# Tuning a minibinder against a POTRA domain-containing protein

The starting design is a 79-residue minibinder that lays its first strand alongside a strand of its target, a bacterial POTRA domain-containing protein. All the structures and binding outcomes here are predicted, not measured.

Target sequence: MGLLLILWTGGYLHMVDSPLLSRLVGVQLHQFEFVGNLRVEKFRNNFSRQAIHVMTGTVRSNFSDSSNISSIRLKGLAFDDDQKILESQVVYAGVVLSHQELSEWSVSRIREQYKERYGRNEINRNLREGEELPFQVVFFEAGELFSKASAQIISYQRDGRDVYVRIAEN

Starting binder: DYIPMTYKYKVVMELDEDGNIINAVLDVRIDTEDGVFAAVLNKESAKMLSAYQRRLLRALRDQTDSEDLKAVISWLLGE

Binder residues Y9, V11, M13 and L15 form backbone hydrogen bonds with target N170, A168, R166 and Y164, respectively. Binder E14 hydrogen-bonds to target Y156, and binder D68 makes a salt bridge with target R166. The binder's second and third strands meet mostly hydrophobic side chains. From here on, residues belong to the binder unless marked as the target's.

Design 1. Q: Is A24I/V36W a favourable change for binding? A: No, it is predicted to be unfavourable. V36 rested against target L13 and A24 grazed target L29, but neither larger replacement finds a lasting partner. The binder shifts, and E17, N23 and V25 lose packing too.

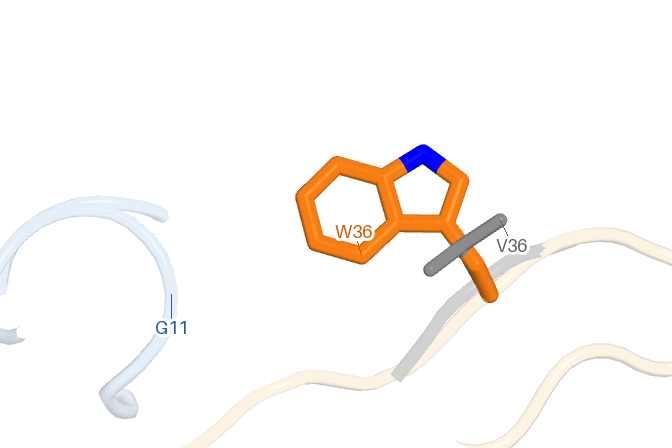
V36W near target G11, with the old binder overlaid on the new pose (old side chain gray, new one orange, target residues blue). The close-ups each come from a single predicted structure, whose polar contacts are dashed; some don't hold up in repeat predictions, and the text doesn't count them.

Design 2. Q: Is F37Y/V40L likely to make the binder stickier? A: No, predicted binding is about the same. Position 37 trades target I6 and W8 for target L13, while position 40 keeps target V25 and loses target L21. This hydrophobic patch seems to accept more than one arrangement.

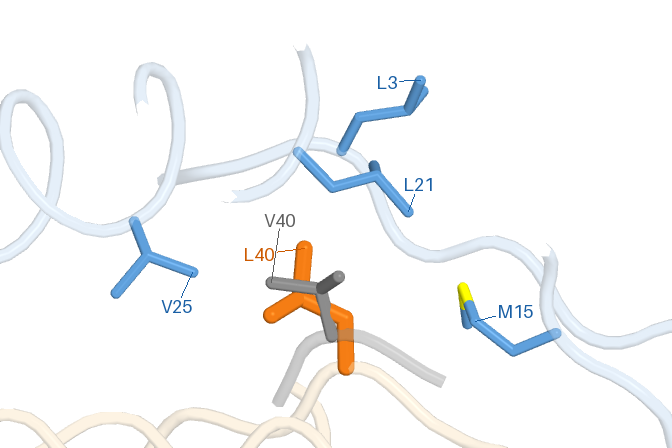
V40L among target L3, M15, L21 and V25.

Design 3. Q: What's the predicted effect of V12S/V36I? A: Neutral. Serine keeps target L29 but releases target I167, and position 36 swaps packing against target L13 for a backbone hydrogen bond to target Y12. As the binder moves, N23 gains a hydrogen bond to the backbone of target L29, perhaps offsetting the losses.

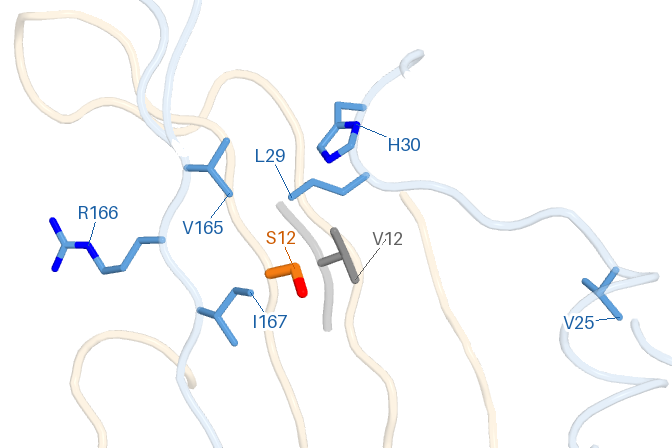
V12S beside target L29, V165 and I167.

Design 4. Q: Is binding diminished in the V36T/Y52F variant? A: No, it is modelled as essentially unchanged. T36 gives up target L13 and only brushes target Y12. In the shifted pose, F52 lies against that same tyrosine, giving a previously idle position an aromatic contact.

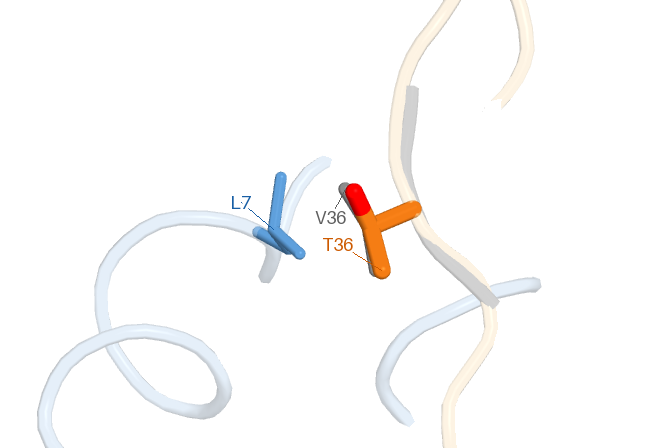
V36T near target L7, with the old binder overlaid on the new pose.

Design 5. Q: Does D34N/E44S leave binding increased, decreased or unchanged? A: About unchanged, by prediction. D34 only skimmed target W8, G10 and G11, E44 had no stable contact, and neither replacement engages the target. These two charges appear dispensable.

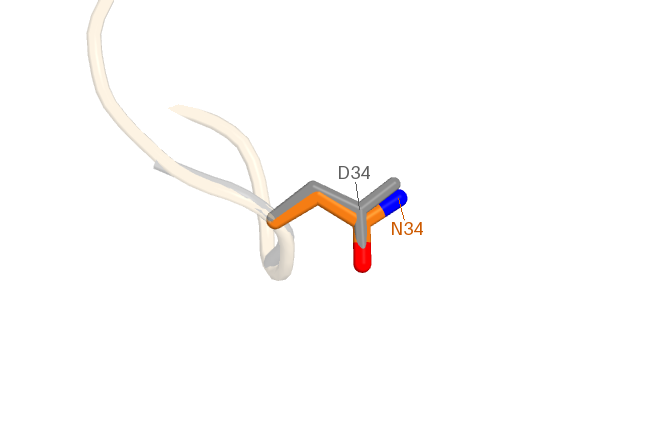
D34N, with the old binder overlaid on the new pose and no target residue near enough to draw.

Design 6. Q: Is K10F/Q53R a favourable change? A: It is predicted to be neutral. Phenylalanine lies against target I167 and E169, as lysine did, while position 53 loses a faint contact with target I6. The binder shifts and sheds packing on target V25 and L29, at no evident net cost.

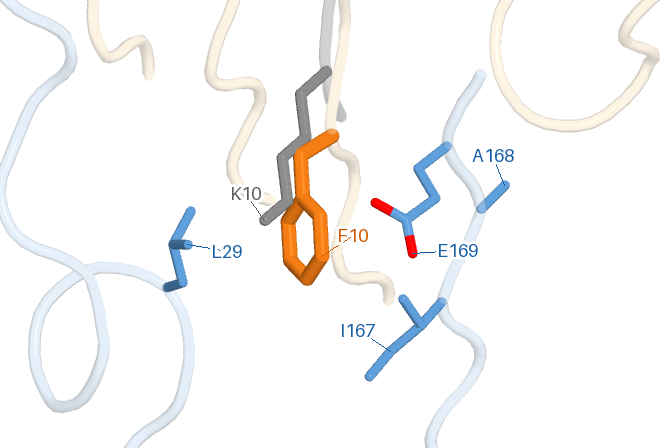
K10F beside target I167, A168 and E169.

Design 7. Q: Is Y7H/S45L likely to make the binder stickier? A: No, little change is expected. H7 retains the hydrogen bond to target N170, which uses the binder's backbone and so needs no tyrosine. The pose moves, with L45 taking over from binder V25 against target V25.

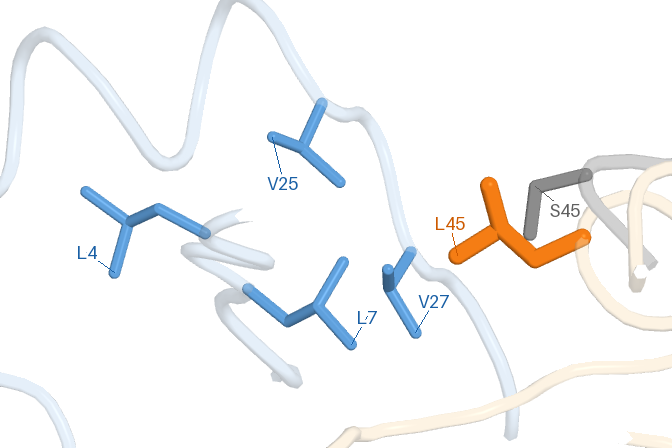
S45L with target L4, L7, V25 and V27.

Design 8. Q: What's the predicted effect of V12R/E44L? A: Negative. Position 12 keeps target I167 but exchanges target L29 for target V165, and the displaced binder loses packing from E14, N23 and V25. Position 44 stays out of contact, so the likelier culprit is a long, charged arginine in hydrophobic surroundings.

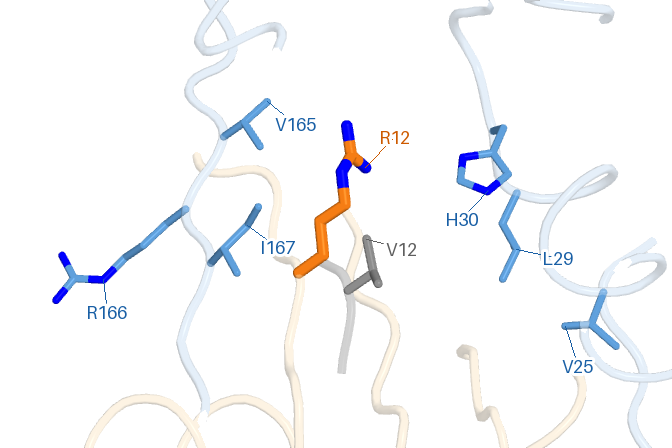
V12R among target L29, V165 and I167.

Design 9. Q: Is binding diminished in the Y7F/F37D variant? A: No, computed binding holds roughly steady. F7 preserves the backbone bond to target N170. F37 sat against target I6 and W8, whereas D37 merely grazes the tryptophan in a shifted pose, suggesting that the ring is not essential. The starting design is still the current lead.

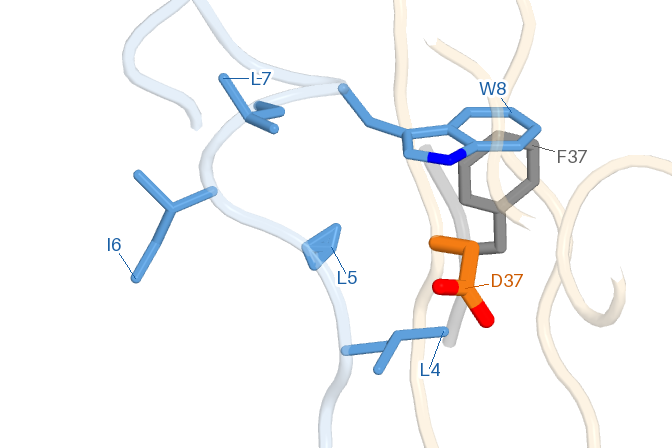
F37D near target I6, L7 and W8.

Design 10. Q: Does V12G/D68E leave binding increased, decreased or unchanged? A: Increased, by prediction, making this the current lead. Glycine surrenders most of valine's contact with target L29 and I167, and E68 keeps target A168 but lacks the salt bridge. N23 gains a hydrogen bond to the backbone of target L29, while K8, Y9 and M13 each lose a contact. These changes, mostly losses, don't readily explain the improvement.

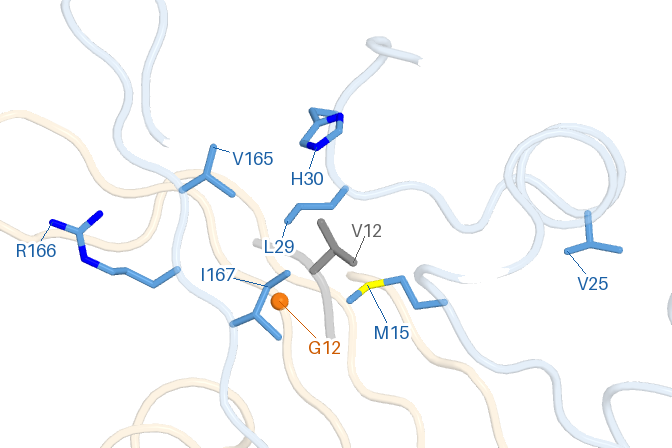
V12G beside target L29, R166 and I167.

Design 11. Q: Is adding E14W/L15V a favourable change? A: No, it is predicted to be strongly unfavourable. W14 still touches target L29, Y156 and V163, but glutamate's hydrogen bond to that tyrosine disappears. The binder shifts, and N23 loses its new bond too. Because V15 keeps its backbone pairing with target Y164, position 14 is the stronger suspect.

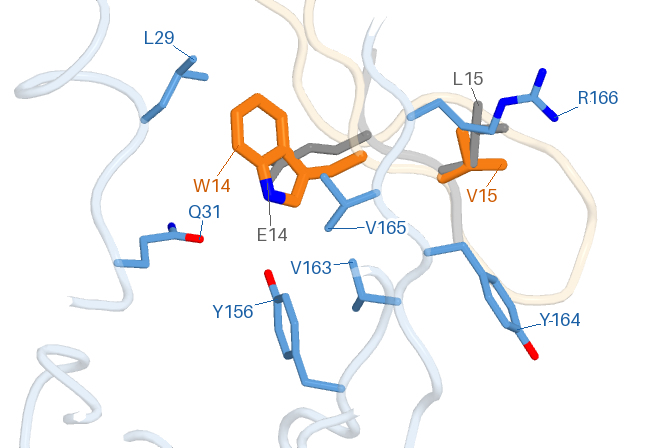
E14W/L15V with target L29, Y156, V163 and Y164.

Design 12. Q: Is Y9A/D16P likely to make the binder stickier? A: No, it is predicted to be far less sticky. Y9 lay against target E169 and N170, and D16 brushed target D162 and Y164. No reliable pose emerges, so the new contacts are unknown. Losing the ring could loosen one end of the strand, while proline could distort the other.

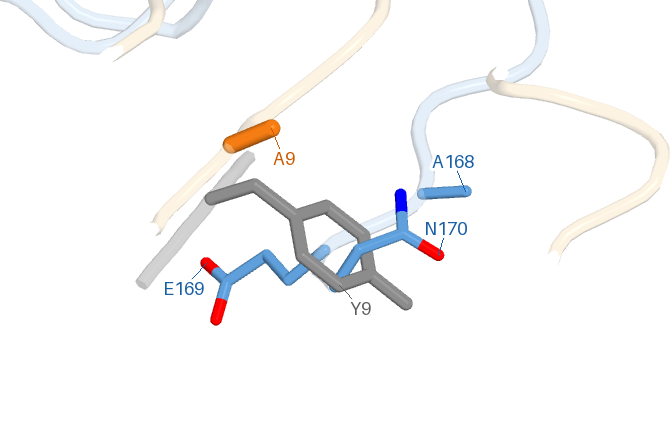
Y9A beside target A168, E169 and N170.

Design 13. Q: What's the predicted effect of V40Y/N42M? A: Negative. In the current lead, V40 meets target V27. Here the binder shifts, Y40 meets target S22, and the previously unengaged position 42 takes over target V27. Tyrosine may be too bulky where leucine was tolerated, though the substitutions aren't tested separately.

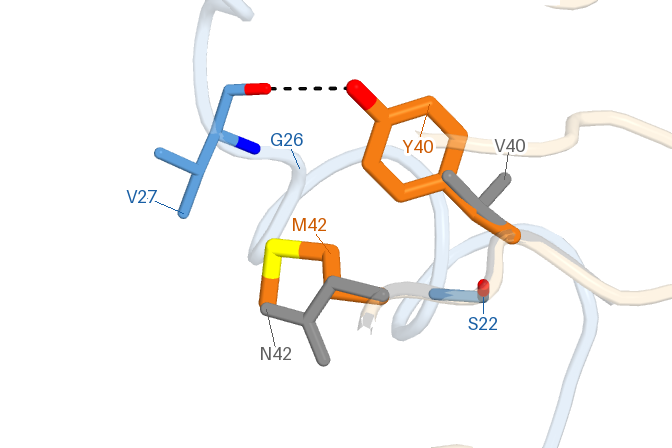
V40Y/N42M near target S22, G26 and V27, with the old binder overlaid on the new pose.

Design 14. Q: Is binding diminished in the E17P/L41S variant? A: No, it is modelled as much the same. Proline removes a negative charge beside target D162 and, in a shifted pose, touches target D162 and Y164. Position 41 stays off the interface. Relieving the apparent repulsion brings no clear benefit in this pair.

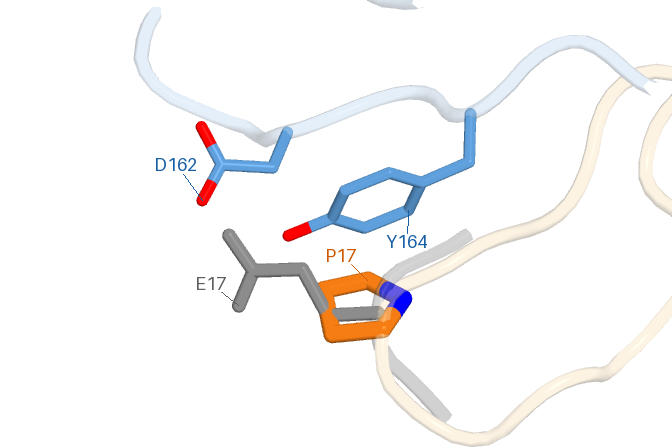
E17P beside target D162 and Y164.

Design 15. Q: Does K10W/E68M leave binding increased, decreased or unchanged? A: Increased, by prediction, and both substitutions join V12G in the current lead. W10 keeps target I167 and E169 and also reaches target P19. M68 extends its position's contact from target A168 to target R166 and I167. Broader nonpolar packing plausibly helps, though neither substitution can be credited alone.

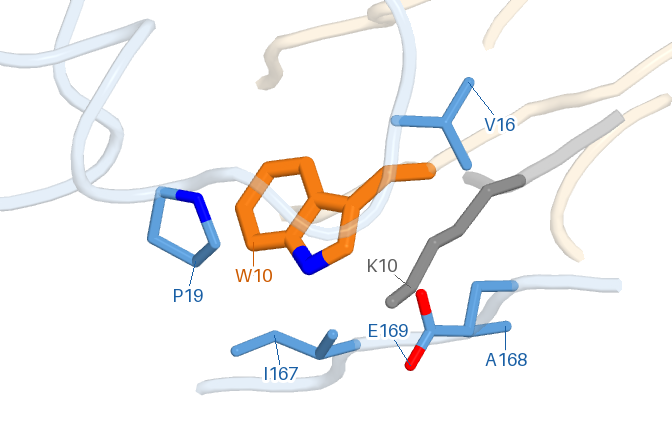
K10W among target V16, P19, I167 and E169.

Design 16. Q: Is E14R/M48N a favourable change? A: No, predicted binding is far worse. E14 nestled among target L29, Y156 and V163, whereas M48 had no lasting contact. The variant cannot be placed with confidence, but the charge reversal may disrupt the site around the hydrogen bond to target Y156.

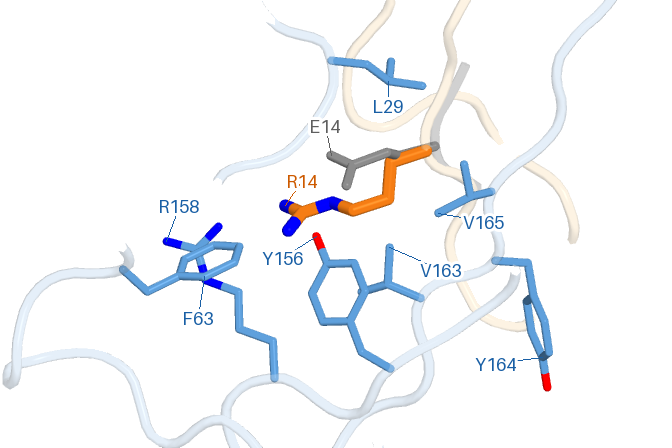
E14R near target L29, Y156, R158 and V163, with the variant overlaid on the earlier design's pose.

Design 17. Q: Is V11M/M13L likely to make the binder stickier? A: No, it is expected to be less sticky. Both positions keep their backbone bonds and packing with target A168 and R166, so their own contacts don't explain the decline. Elsewhere, K8 and M68 lose some packing, while D27 gains a hydrogen bond to target S22.

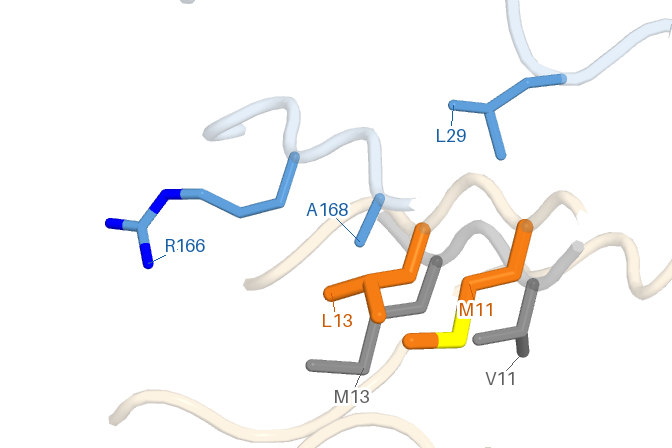
V11M/M13L with target L29, R166 and A168.

Design 18. Q: What's the predicted effect of Y9K/A38I? A: Negative. K9 retains the backbone bonds but loses tyrosine's packing against target E169 and N170. I38 settles against target M15, where alanine had only glancing contacts nearby, but this apparently does not compensate.

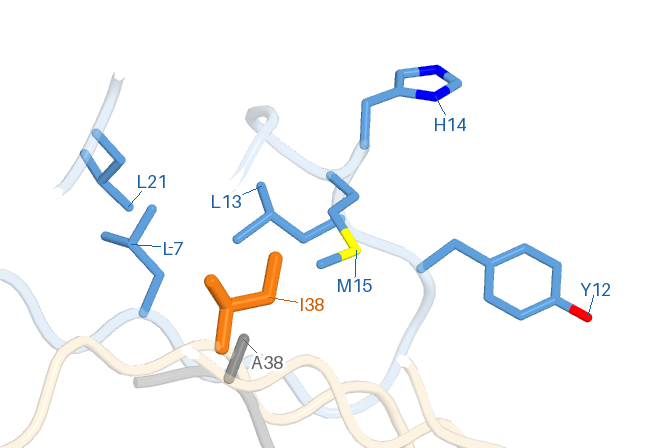
A38I among target L7, Y12, L13 and M15.

The best overall is design 15, which carries K10W/V12G/D68M relative to the start. It is predicted to bind far better than the starting design, with a confidently modelled interface.

Final binder: DYIPMTYKYWVGMELDEDGNIINAVLDVRIDTEDGVFAAVLNKESAKMLSAYQRRLLRALRDQTDSEMLKAVISWLLGE

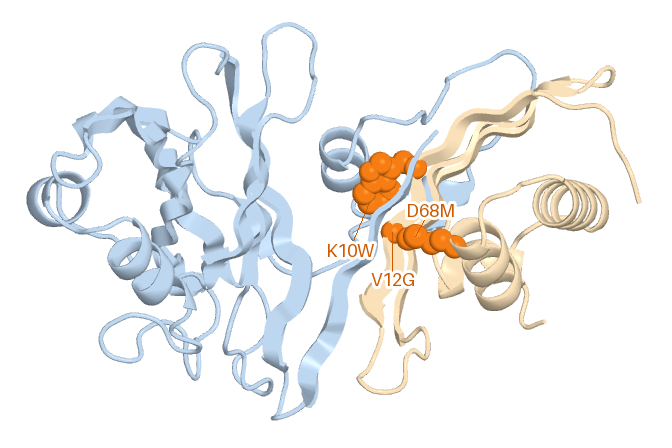
The final complex, with the target pale blue, the binder pale orange and the side chains that differ from the start as orange spheres.

For this target, the predictions favour a binder strand that pairs with target Y164 through N170, using positions 9, 11, 13 and 15. Side chains seem to matter even when that pairing survives. The preferred set is tyrosine at 9, valine at 11, methionine at 13 and glutamate at 14, which hydrogen-bonds to target Y156. Around this core, the predictions favour glycine at 12 and large nonpolar side chains at 10 and 68, specifically tryptophan and methionine together. The starting salt bridge appears unnecessary, and positions 7, 17 and 37 tolerate change.

The predictions argue against replacing Y9 or E14, changing V11 and M13 together, placing arginine at 12, or putting bulky aromatics at 36 or 40. Every substitution comes paired with another, so each of these single-position preferences remains an inference.